# Antibody variants against a Clostridium VbhA domain protein

The target was an antitoxin VbhA domain-containing protein from Clostridium.

Target sequence: MKDKSLIKNSTREERQKRVNGAIAIQMTEGPAPPKEAMDLYQKYIDGAMEIDEILKILIEKYTVK

Starting antibody Fv, numbered sequentially along each chain: VH: EVQLVQSGAEVKKPGSSVKVSCKASGYTDTFYAISWVRQAPGQGLEWMGEIASSFDYAYYAQKFQGRVTITADESTSTAYMELSSLRSEDTAVYYCARLEEYPPDRHYWGQGTLVTVSS VL: NFMLTQPHSVSESPGKTVTISCTRSSGDIGDGFVQWYQQRPGSAPTTVIYRNSKRASGVPDRFSGSIDSSSNSASLTISGLKTEDEADYYCQSYGSPRKAAVFGGGTKLTVL

Predicted starting complex, target first:
């Protein structure tokens, strides 16, 4: 079910909308994403990096052990 | 109005798996998160995980990591929770719910799905 | 991560006011929004308070929520108690930075 979010199956505008939605959900639970996370999301919007790669980085970096 | 409607009760044997569905009736053009919460008989509410519809990305409680899989189908507005390697202590009512507000003003819990694990 | 601790039970007479506490064991209560859910026997929970203090649609204004940094806790206050308020009440919040939800153990409210 992630096929629609792949860069090859989406436009920049669609990727922006999905990122905006993810941020909005996060902000109803607590604080907004830090700048480093926002910069990674921008790479997805711009078609430079798939979201799965970004989420893997974010989970690794921001998961407290 | 948006409602969360869950699949029916199930009886399972130890070691098997169960997959519960949660359909959001009513259309929405916004992204949201669906949580899965269970309640064993006579016990409190226990969060299992959630899926955010923006990227269909799931987050899991540490207790359930490796045994639970939460997925969603955007085309049918349906979320799924699959719990594997069932044991008797997994007997519970399983709820889907929107625990946070986006868009504001709507909070919904499904009706619950009883899963009974017995030999 | 953290626990949310609620009293096991509280009771009060009709027309009076009760406060149910929800204390966070570590981190700051303000780090994630607090919700409150009501559950009557045999029914699914329903949301009564979200984002610390906002009432869900259809919830009477005699229900209110607050948080207090000094005690690291949230409170659900119900004034003008009615017999239909008799239920289990759960608080819930989110961990940071990862968004794991945490439920309190629940409080049985008895209206005598």
């Amino acid at each position: 079910m992630k096929d629609k979010s792949l860069i090859k199956n989406s436009t920049r505008e669609e990727r922006q909308k999905r990122v905006n939605g993810a941020i909005a959900i996060q902000m109803t639970e607590g604080p907004a994403p830090p700048k480093e996370a926002m910069d990674l999301y921008q790479k997805y919007i711009d078609g430079a990096m798939e979201i799965d790669e970004i989420l893997k980085i974010l989970i690794e970096k921001y998961t407290v052990k | 109005e948006v409602q969360l409607v869950q699949s029916g009760a199930e009886v399972k044997k130890p070691g098997s798996s169960v997959k519960v569905s949660c359909k959001a009736s009513g259309y929405t053009d916004t992204f949201y998160a669906i949580s899965w919460v269970r309640q064993a008989p006579g016990q409190g509410l226990e969060w299992m995980g959630e899926i955010a519809s923006s990227f269909d990305y799931a987050y899991y409680a540490q207790k359930f990591q490796g045994r639970v899989t939460i997925t969603a189908d955007e085309s049918t507005s349906t979320a799924y929770m699959e719990l594997s390697s069932l044991r008797s202590e997994d007997t519970a009512v399983y709820y889907c719910a929107r625990l946070e507000e986006y868009p504001p003003d709507r909070h919904y819990w499904g009706q619950g799905t009883l899963v009974t694990v017995s030999s | 991560n953290f626990m949310l601790t609620q009293p096991h039970s509280v009771s009060e007479s009709p027309g009076k006011t009760v406060t149910i506490s929800c204390t966070r064991s570590s981190g700051d209560i303000g780090d994630g929004f607090v919700q409150w859910y009501q559950q009557r026997p045999g029914s699914a929970p329903t949301t009564v308070i979200y984002r610390n203090s906002k009432r869900a649609s259809g919830v009477p204004d005699r229900f209110s929520g607050s948080i207090d940094s000094s005690s690291n806790s949230a409170s659900l206050t119900i004034s003008g108690l009615k017999t239909e308020d008799e239920a289990d009440y759960y608080c819930q919040s989110y961990g940071s930075p990862r968004k794991a939800a945490v439920f309190g153990g629940g409080t049985k409210l008895t209206v005598l």

All structures and binding effects described here were predicted computationally, not measured in a laboratory.

## 1. Heavy-chain Phe31 to Trp

Changing heavy-chain Phe31 to Trp in CDR-H1 was predicted to weaken binding. Phenylalanine had rested against target Lys17, Arg18 and Gly21, but the variant could not be placed reliably. The larger indole may have fitted poorly against this helix.

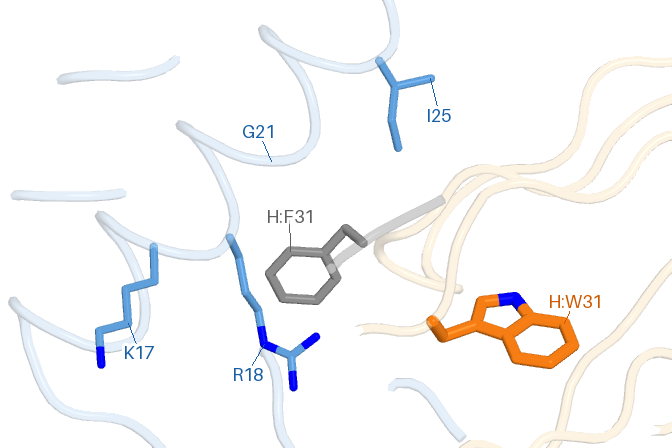
Heavy-chain Phe31 (gray) to Trp (orange), overlaid on the earlier pose, with target Lys17, Arg18, Gly21 and Ile25 in blue. In every panel, a dashed line is a polar contact in that particular model; only those that persist from model to model count as bonds in the text.

## 2. Heavy-chain Phe31 to Ser

Heavy-chain Phe31 to Ser ranked about level with the running best, so Phe31 stayed. Serine touched only target Gly21. Nearby, heavy-chain Ser54 gained a hydrogen bond to the backbone of target Ala22, while heavy-chain Phe55 lost target Ser5. Position 31 apparently tolerated losing its ring better than enlarging it.

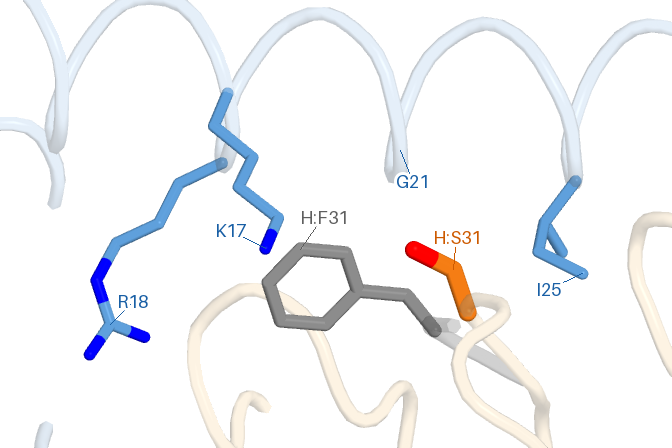
Heavy-chain Phe31 to Ser, with target Lys17, Arg18, Gly21 and Ile25.

## 3. Light-chain Tyr94 to Asn

Light-chain Tyr94 to Asn, in CDR-L3, was expected to hurt. Tyrosine had lain against target Glu29, and no dependable complex emerged without it. The shorter amide probably could not replace the ring's reach and packing surface.

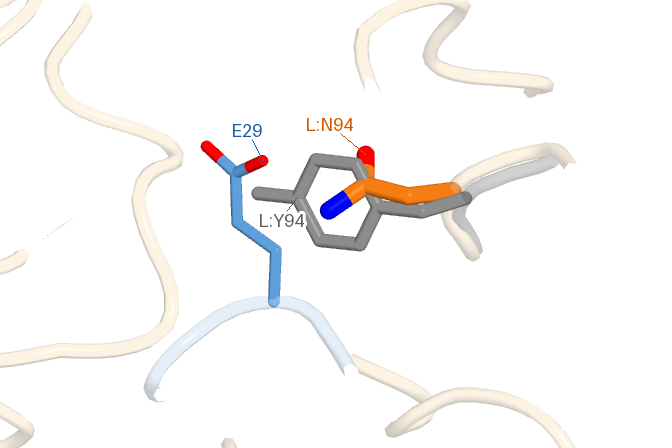
Light-chain Tyr94 to Asn, overlaid on the earlier pose beside target Glu29.

## 4. Heavy-chain Glu101 to Ser

Heavy-chain Glu101 to Ser, in CDR-H3, was a predicted gain and became the running best. Glutamate had no stable partner, whereas serine sat against target Ala24. Heavy-chain Phe31 and Ala52 also picked up target Ile25, and heavy-chain Tyr59 reached target Ile59. In exchange, Phe31 lost target Arg18 and light-chain Pro97 lost target Tyr62. A small, neutral residue may have let the loop settle against a nonpolar patch where an unpaired charge was costly.

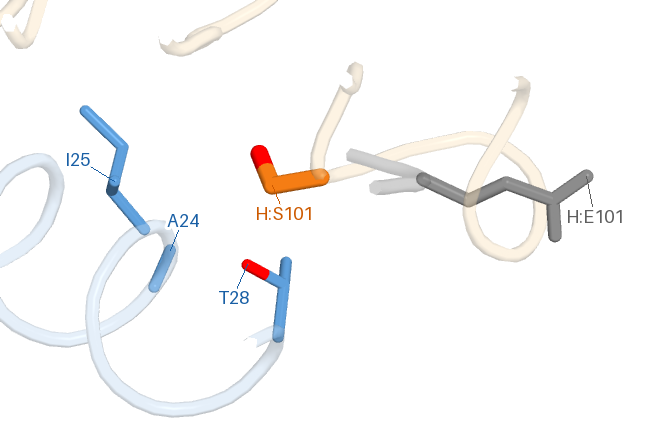
Heavy-chain Glu101 to Ser, with target Ala24, Ile25 and Thr28.

## 5. Heavy-chain Phe55 to Trp

The variant with heavy-chain Phe55 to Trp, in CDR-H2, ranked lower. Phenylalanine had nestled among target Ser5, Arg18, Val19, Ala22, Tyr44 and Ile51. Tryptophan traded Ser5 and Tyr44 for target Tyr41 and Leu55. Heavy-chain Ser53 and Asp56 also lost their polar links to target Lys2, and heavy-chain Ala52 left target Ile25. The bigger ring seemed to fit only by disturbing its neighbors.

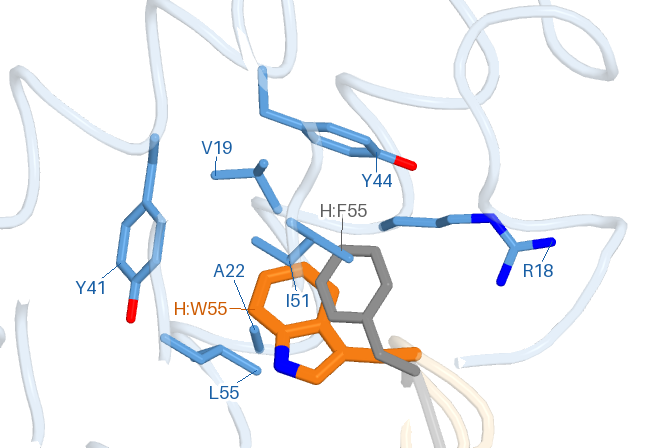
Heavy-chain Phe55 to Trp, among target Arg18, Val19, Ala22, Tyr41, Tyr44, Ile51 and Leu55.

## 6. Heavy-chain Asp56 to Ser

Heavy-chain Asp56 to Ser, also in CDR-H2, brought a large predicted loss. Aspartate had formed a salt bridge with target Lys2, while serine made no lasting contact. Lys2 also lost its hydrogen bond to the heavy-chain Ser53 backbone and its salt bridge with heavy-chain Glu74 in the framework. Light-chain Pro97 regained target Tyr62, apparently little compensation for losing the network around the lysine.

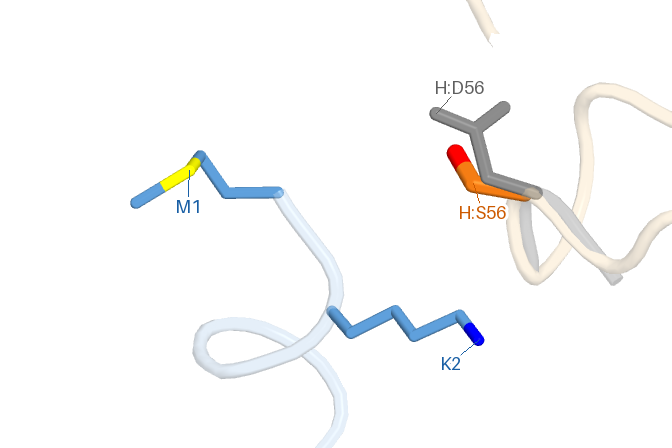
Heavy-chain Asp56 to Ser, with target Met1 and Lys2.

## 7. Light-chain Arg98 to Leu

Light-chain Arg98 to Leu, in CDR-L3, left predicted binding essentially unchanged and was not kept. Arginine had only grazed target Gln26, Pro31, Pro33 and Pro34. Leucine instead met target Leu58 and Ile59, a reasonable hydrophobic match that gave no net advantage.

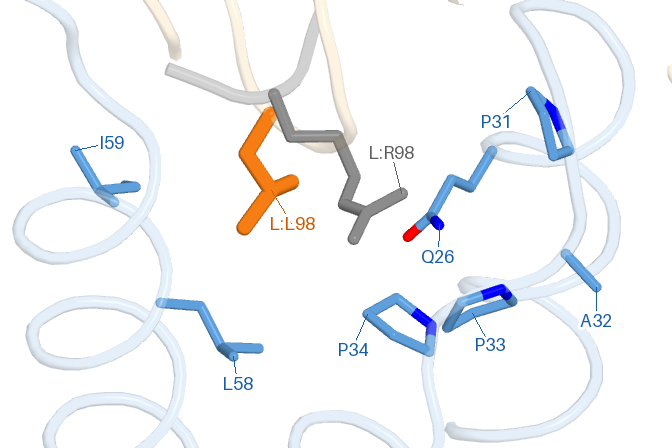
Light-chain Arg98 to Leu, with target Gln26, Pro31 through Pro34, Leu58 and Ile59.

## 8. Heavy-chain Leu99 to Gly

With heavy-chain Leu99 to Gly in CDR-H3, the antibody was predicted to bind far more weakly. Leucine had pressed against target Thr28, and the variant's placement was uncertain. Glycine removed that side chain and may also have made the loop too flexible.

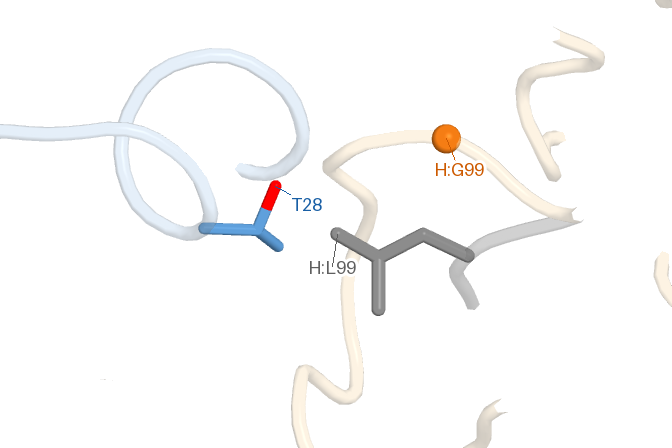
Heavy-chain Leu99 to Gly, overlaid on the earlier pose beside target Thr28.

## 9. Light-chain Ala100 to Arg

Light-chain Ala100 to Arg, in CDR-L3, ranked higher and was carried forward. Neither residue touched the target consistently at this stage, so direct contacts did not explain the result. One possibility was that the positive charge eased repulsion between heavy-chain Glu50 and target Glu29.

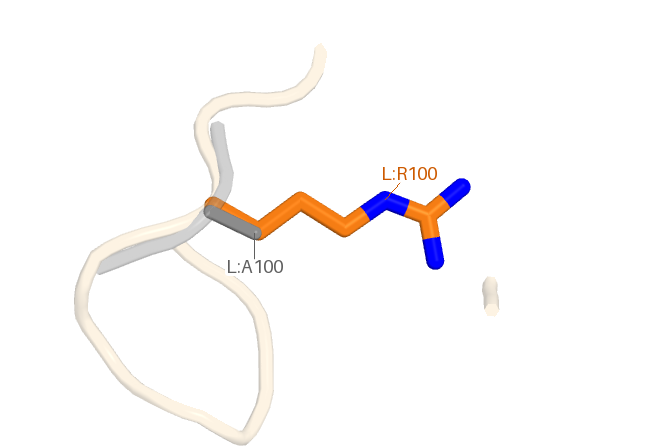
Light-chain Ala100 to Arg, with no target residue close enough to be drawn.

## 10. Heavy-chain Phe55 to Lys

Heavy-chain Phe55 to Lys was expected to hurt badly. The ring had occupied the pocket lined by target Val19, Ala22, Tyr44 and Ile51, and the lysine variant gave no trustworthy binding geometry. Burying a charge there was probably costly. Together with tryptophan, this suggested a pocket selective for both size and nonpolar character.

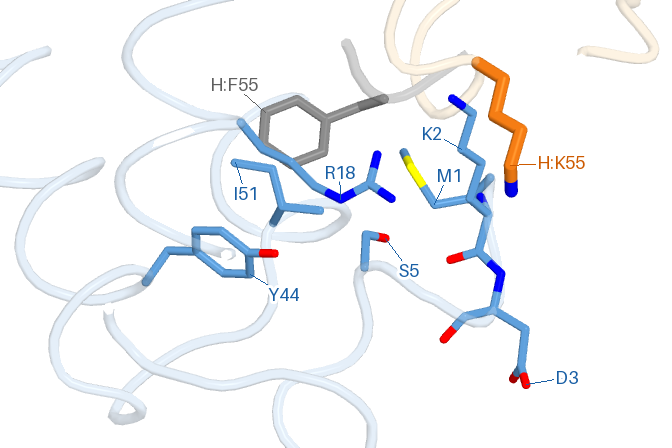
Heavy-chain Phe55 to Lys, overlaid on the earlier pose, with target residues including Ser5, Arg18, Tyr44 and Ile51.

## 11. Heavy-chain Ala52 to Arg

The variant with heavy-chain Ala52 to Arg, in CDR-H2, was predicted to bind more tightly and became the running best. Arginine kept alanine's contact with target Ile25 and added a salt bridge to target Glu29. Its long hydrocarbon stem and charged tip seemed well suited to that pair. Hydrogen bonds also appeared from heavy-chain Ser54 to the target Arg18 backbone, and between the backbones of heavy-chain Asp56 and target Met1.

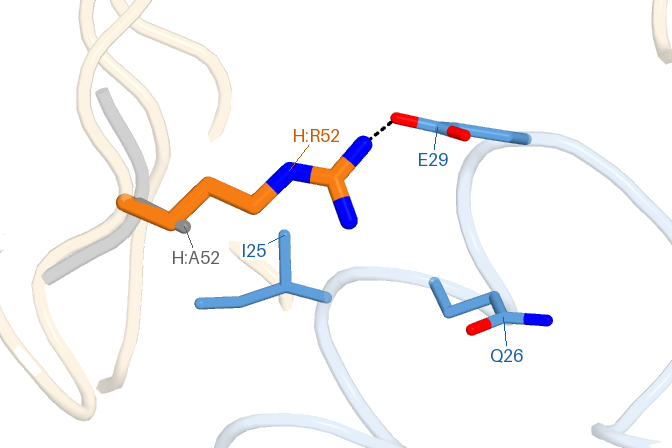
Heavy-chain Ala52 to Arg, with target Ile25, Gln26 and Glu29.

## 12. Light-chain Gly32 to Met

Light-chain Gly32 to Met, in CDR-L1, was expected to help and was kept. Glycine had scarcely reached target Glu29, whereas methionine packed against it. That added surface apparently outweighed losing the backbone bond between heavy-chain Asp56 and target Met1, along with a contact between light-chain Arg98 and target Ile59.

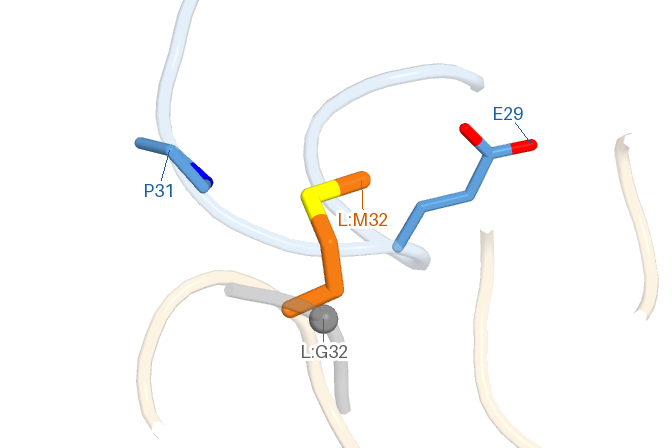
Light-chain Gly32 to Met, with target Glu29 and Pro31.

## 13. Heavy-chain Arg52 to Tyr

Heavy-chain Arg52 to Tyr ranked far lower than the running best. Tyrosine still touched target Ile25, but replaced the salt bridge to target Glu29 with a hydrogen bond. Heavy-chain Phe31 exchanged target Ile25 for Lys17, and light-chain Met32 gained target Gly30. Since arginine outranked both alanine and tyrosine, positive charge probably mattered here.

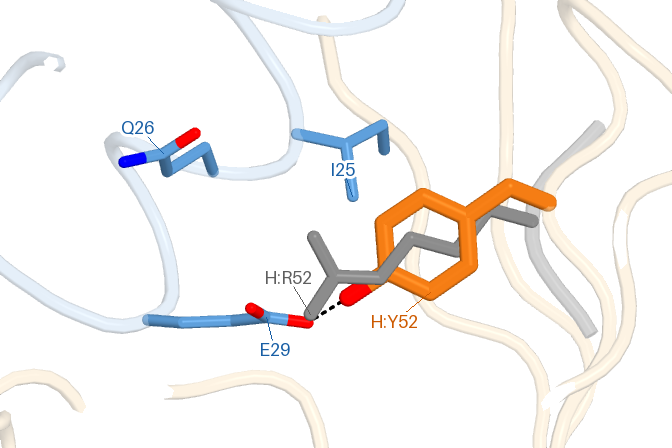
Heavy-chain Arg52 to Tyr, with target Ile25, Gln26 and Glu29.

## 14. Heavy-chain Ser53 to Val

Heavy-chain Ser53 to Val, in CDR-H2, produced a large predicted loss. Serine's backbone had hydrogen-bonded to target Lys2, while valine held no consistent contact. Heavy-chain Phe31, Ser54 and Phe55 lost target Ile25, Ala22 and Tyr44 respectively, although heavy-chain Tyr102 gained target Ala24. The bulkier, branched side chain may have distorted the loop.

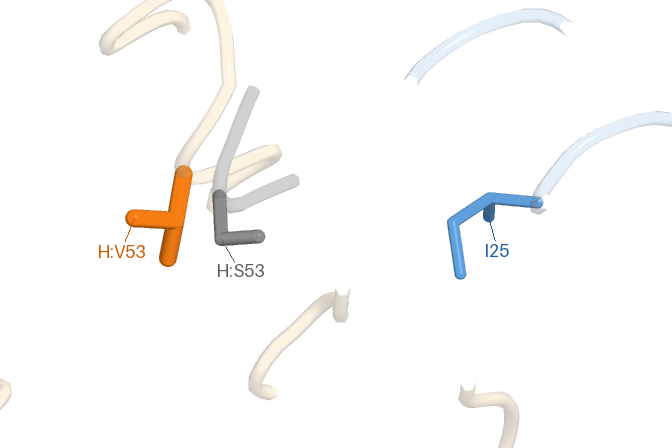
Heavy-chain Ser53 to Val, with target Ile25.

## 15. Heavy-chain Ser54 to Gly

Changing heavy-chain Ser54 to Gly in the same loop was predicted to weaken binding greatly. Its backbone hydrogen bond to target Arg18 survived, but packing against target Ala22 disappeared, and heavy-chain Ser101 lost target Ile25. Extra backbone freedom may have compounded these modest contact losses.

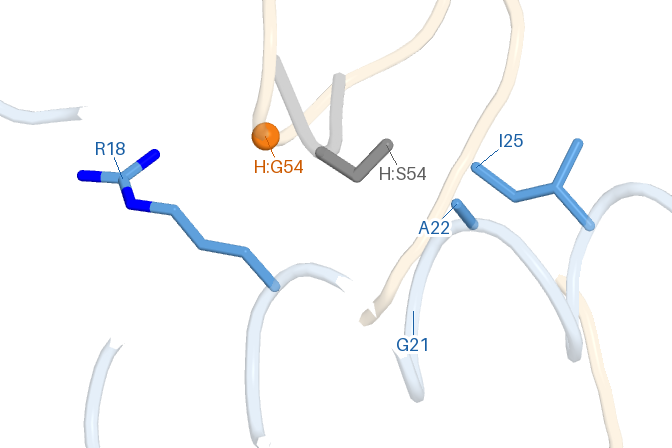
Heavy-chain Ser54 to Gly, with target Arg18, Gly21, Ala22 and Ile25.

## 16. Heavy-chain Ser53 to Glu

Heavy-chain Ser53 to Glu ranked far lower. Glutamate retained the backbone hydrogen bond to target Lys2 and even added a salt bridge to it, so the contacts did not account for the outcome. Taken with valine, this suggested that the position needed a small residue.

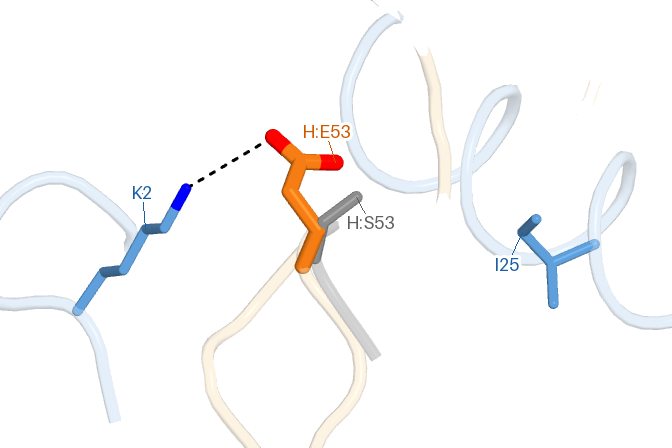
Heavy-chain Ser53 to Glu, with target Lys2 and Ile25.

## The final design and what the target favored

The overall best was variant 12, which combined heavy-chain Ala52 to Arg and Glu101 to Ser with light-chain Gly32 to Met and Ala100 to Arg. It was predicted to bind far more tightly than the start, through a confidently modelled interface.

Final sequence: VH: EVQLVQSGAEVKKPGSSVKVSCKASGYTDTFYAISWVRQAPGQGLEWMGEIRSSFDYAYYAQKFQGRVTITADESTSTAYMELSSLRSEDTAVYYCARLESYPPDRHYWGQGTLVTVSS VL: NFMLTQPHSVSESPGKTVTISCTRSSGDIGDMFVQWYQQRPGSAPTTVIYRNSKRASGVPDRFSGSIDSSSNSASLTISGLKTEDEADYYCQSYGSPRKRAVFGGGTKLTVL

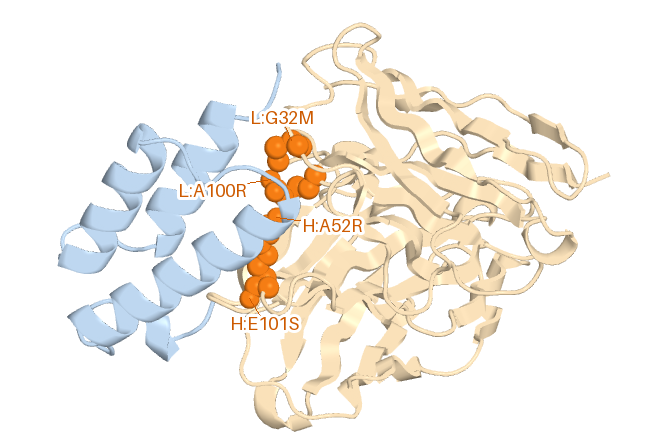
The final complex, with the target pale blue, the antibody pale orange and side chains that differ from the start as orange spheres.

The predictions favored an interface built around CDR-H2. Heavy-chain Phe55 filled the pocket at target Val19, Ala22, Tyr44 and Ile51, while acidic heavy-chain Asp56 and Glu74 held target Lys2. Serine was preferred at heavy-chain positions 53 and 54. Heavy-chain Tyr57 and Tyr59 covered target Ile59, although neither was varied.

Around target Glu29, the predictions favored positive charge and close packing. Heavy-chain Arg52 formed a salt bridge to it, as did light-chain Arg100 in the final model, with light-chain Met32, Phe33 and Tyr94 packed alongside. In CDR-H3, hydrophobic heavy-chain Leu99 suited target Thr28, and small, neutral heavy-chain Ser101 suited target Ala24 and Ile25.

On the heavy chain, the predictions argued against tryptophan at 31 or 55, lysine at 55, larger residues at 53, glycine at 54 or 99, and removing the charge at 52 or 56. On the light chain, they argued against trading the Tyr94 ring for a short amide. Heavy-chain position 31 tolerated serine and light-chain position 98 tolerated leucine, but neither edit offered a predicted gain.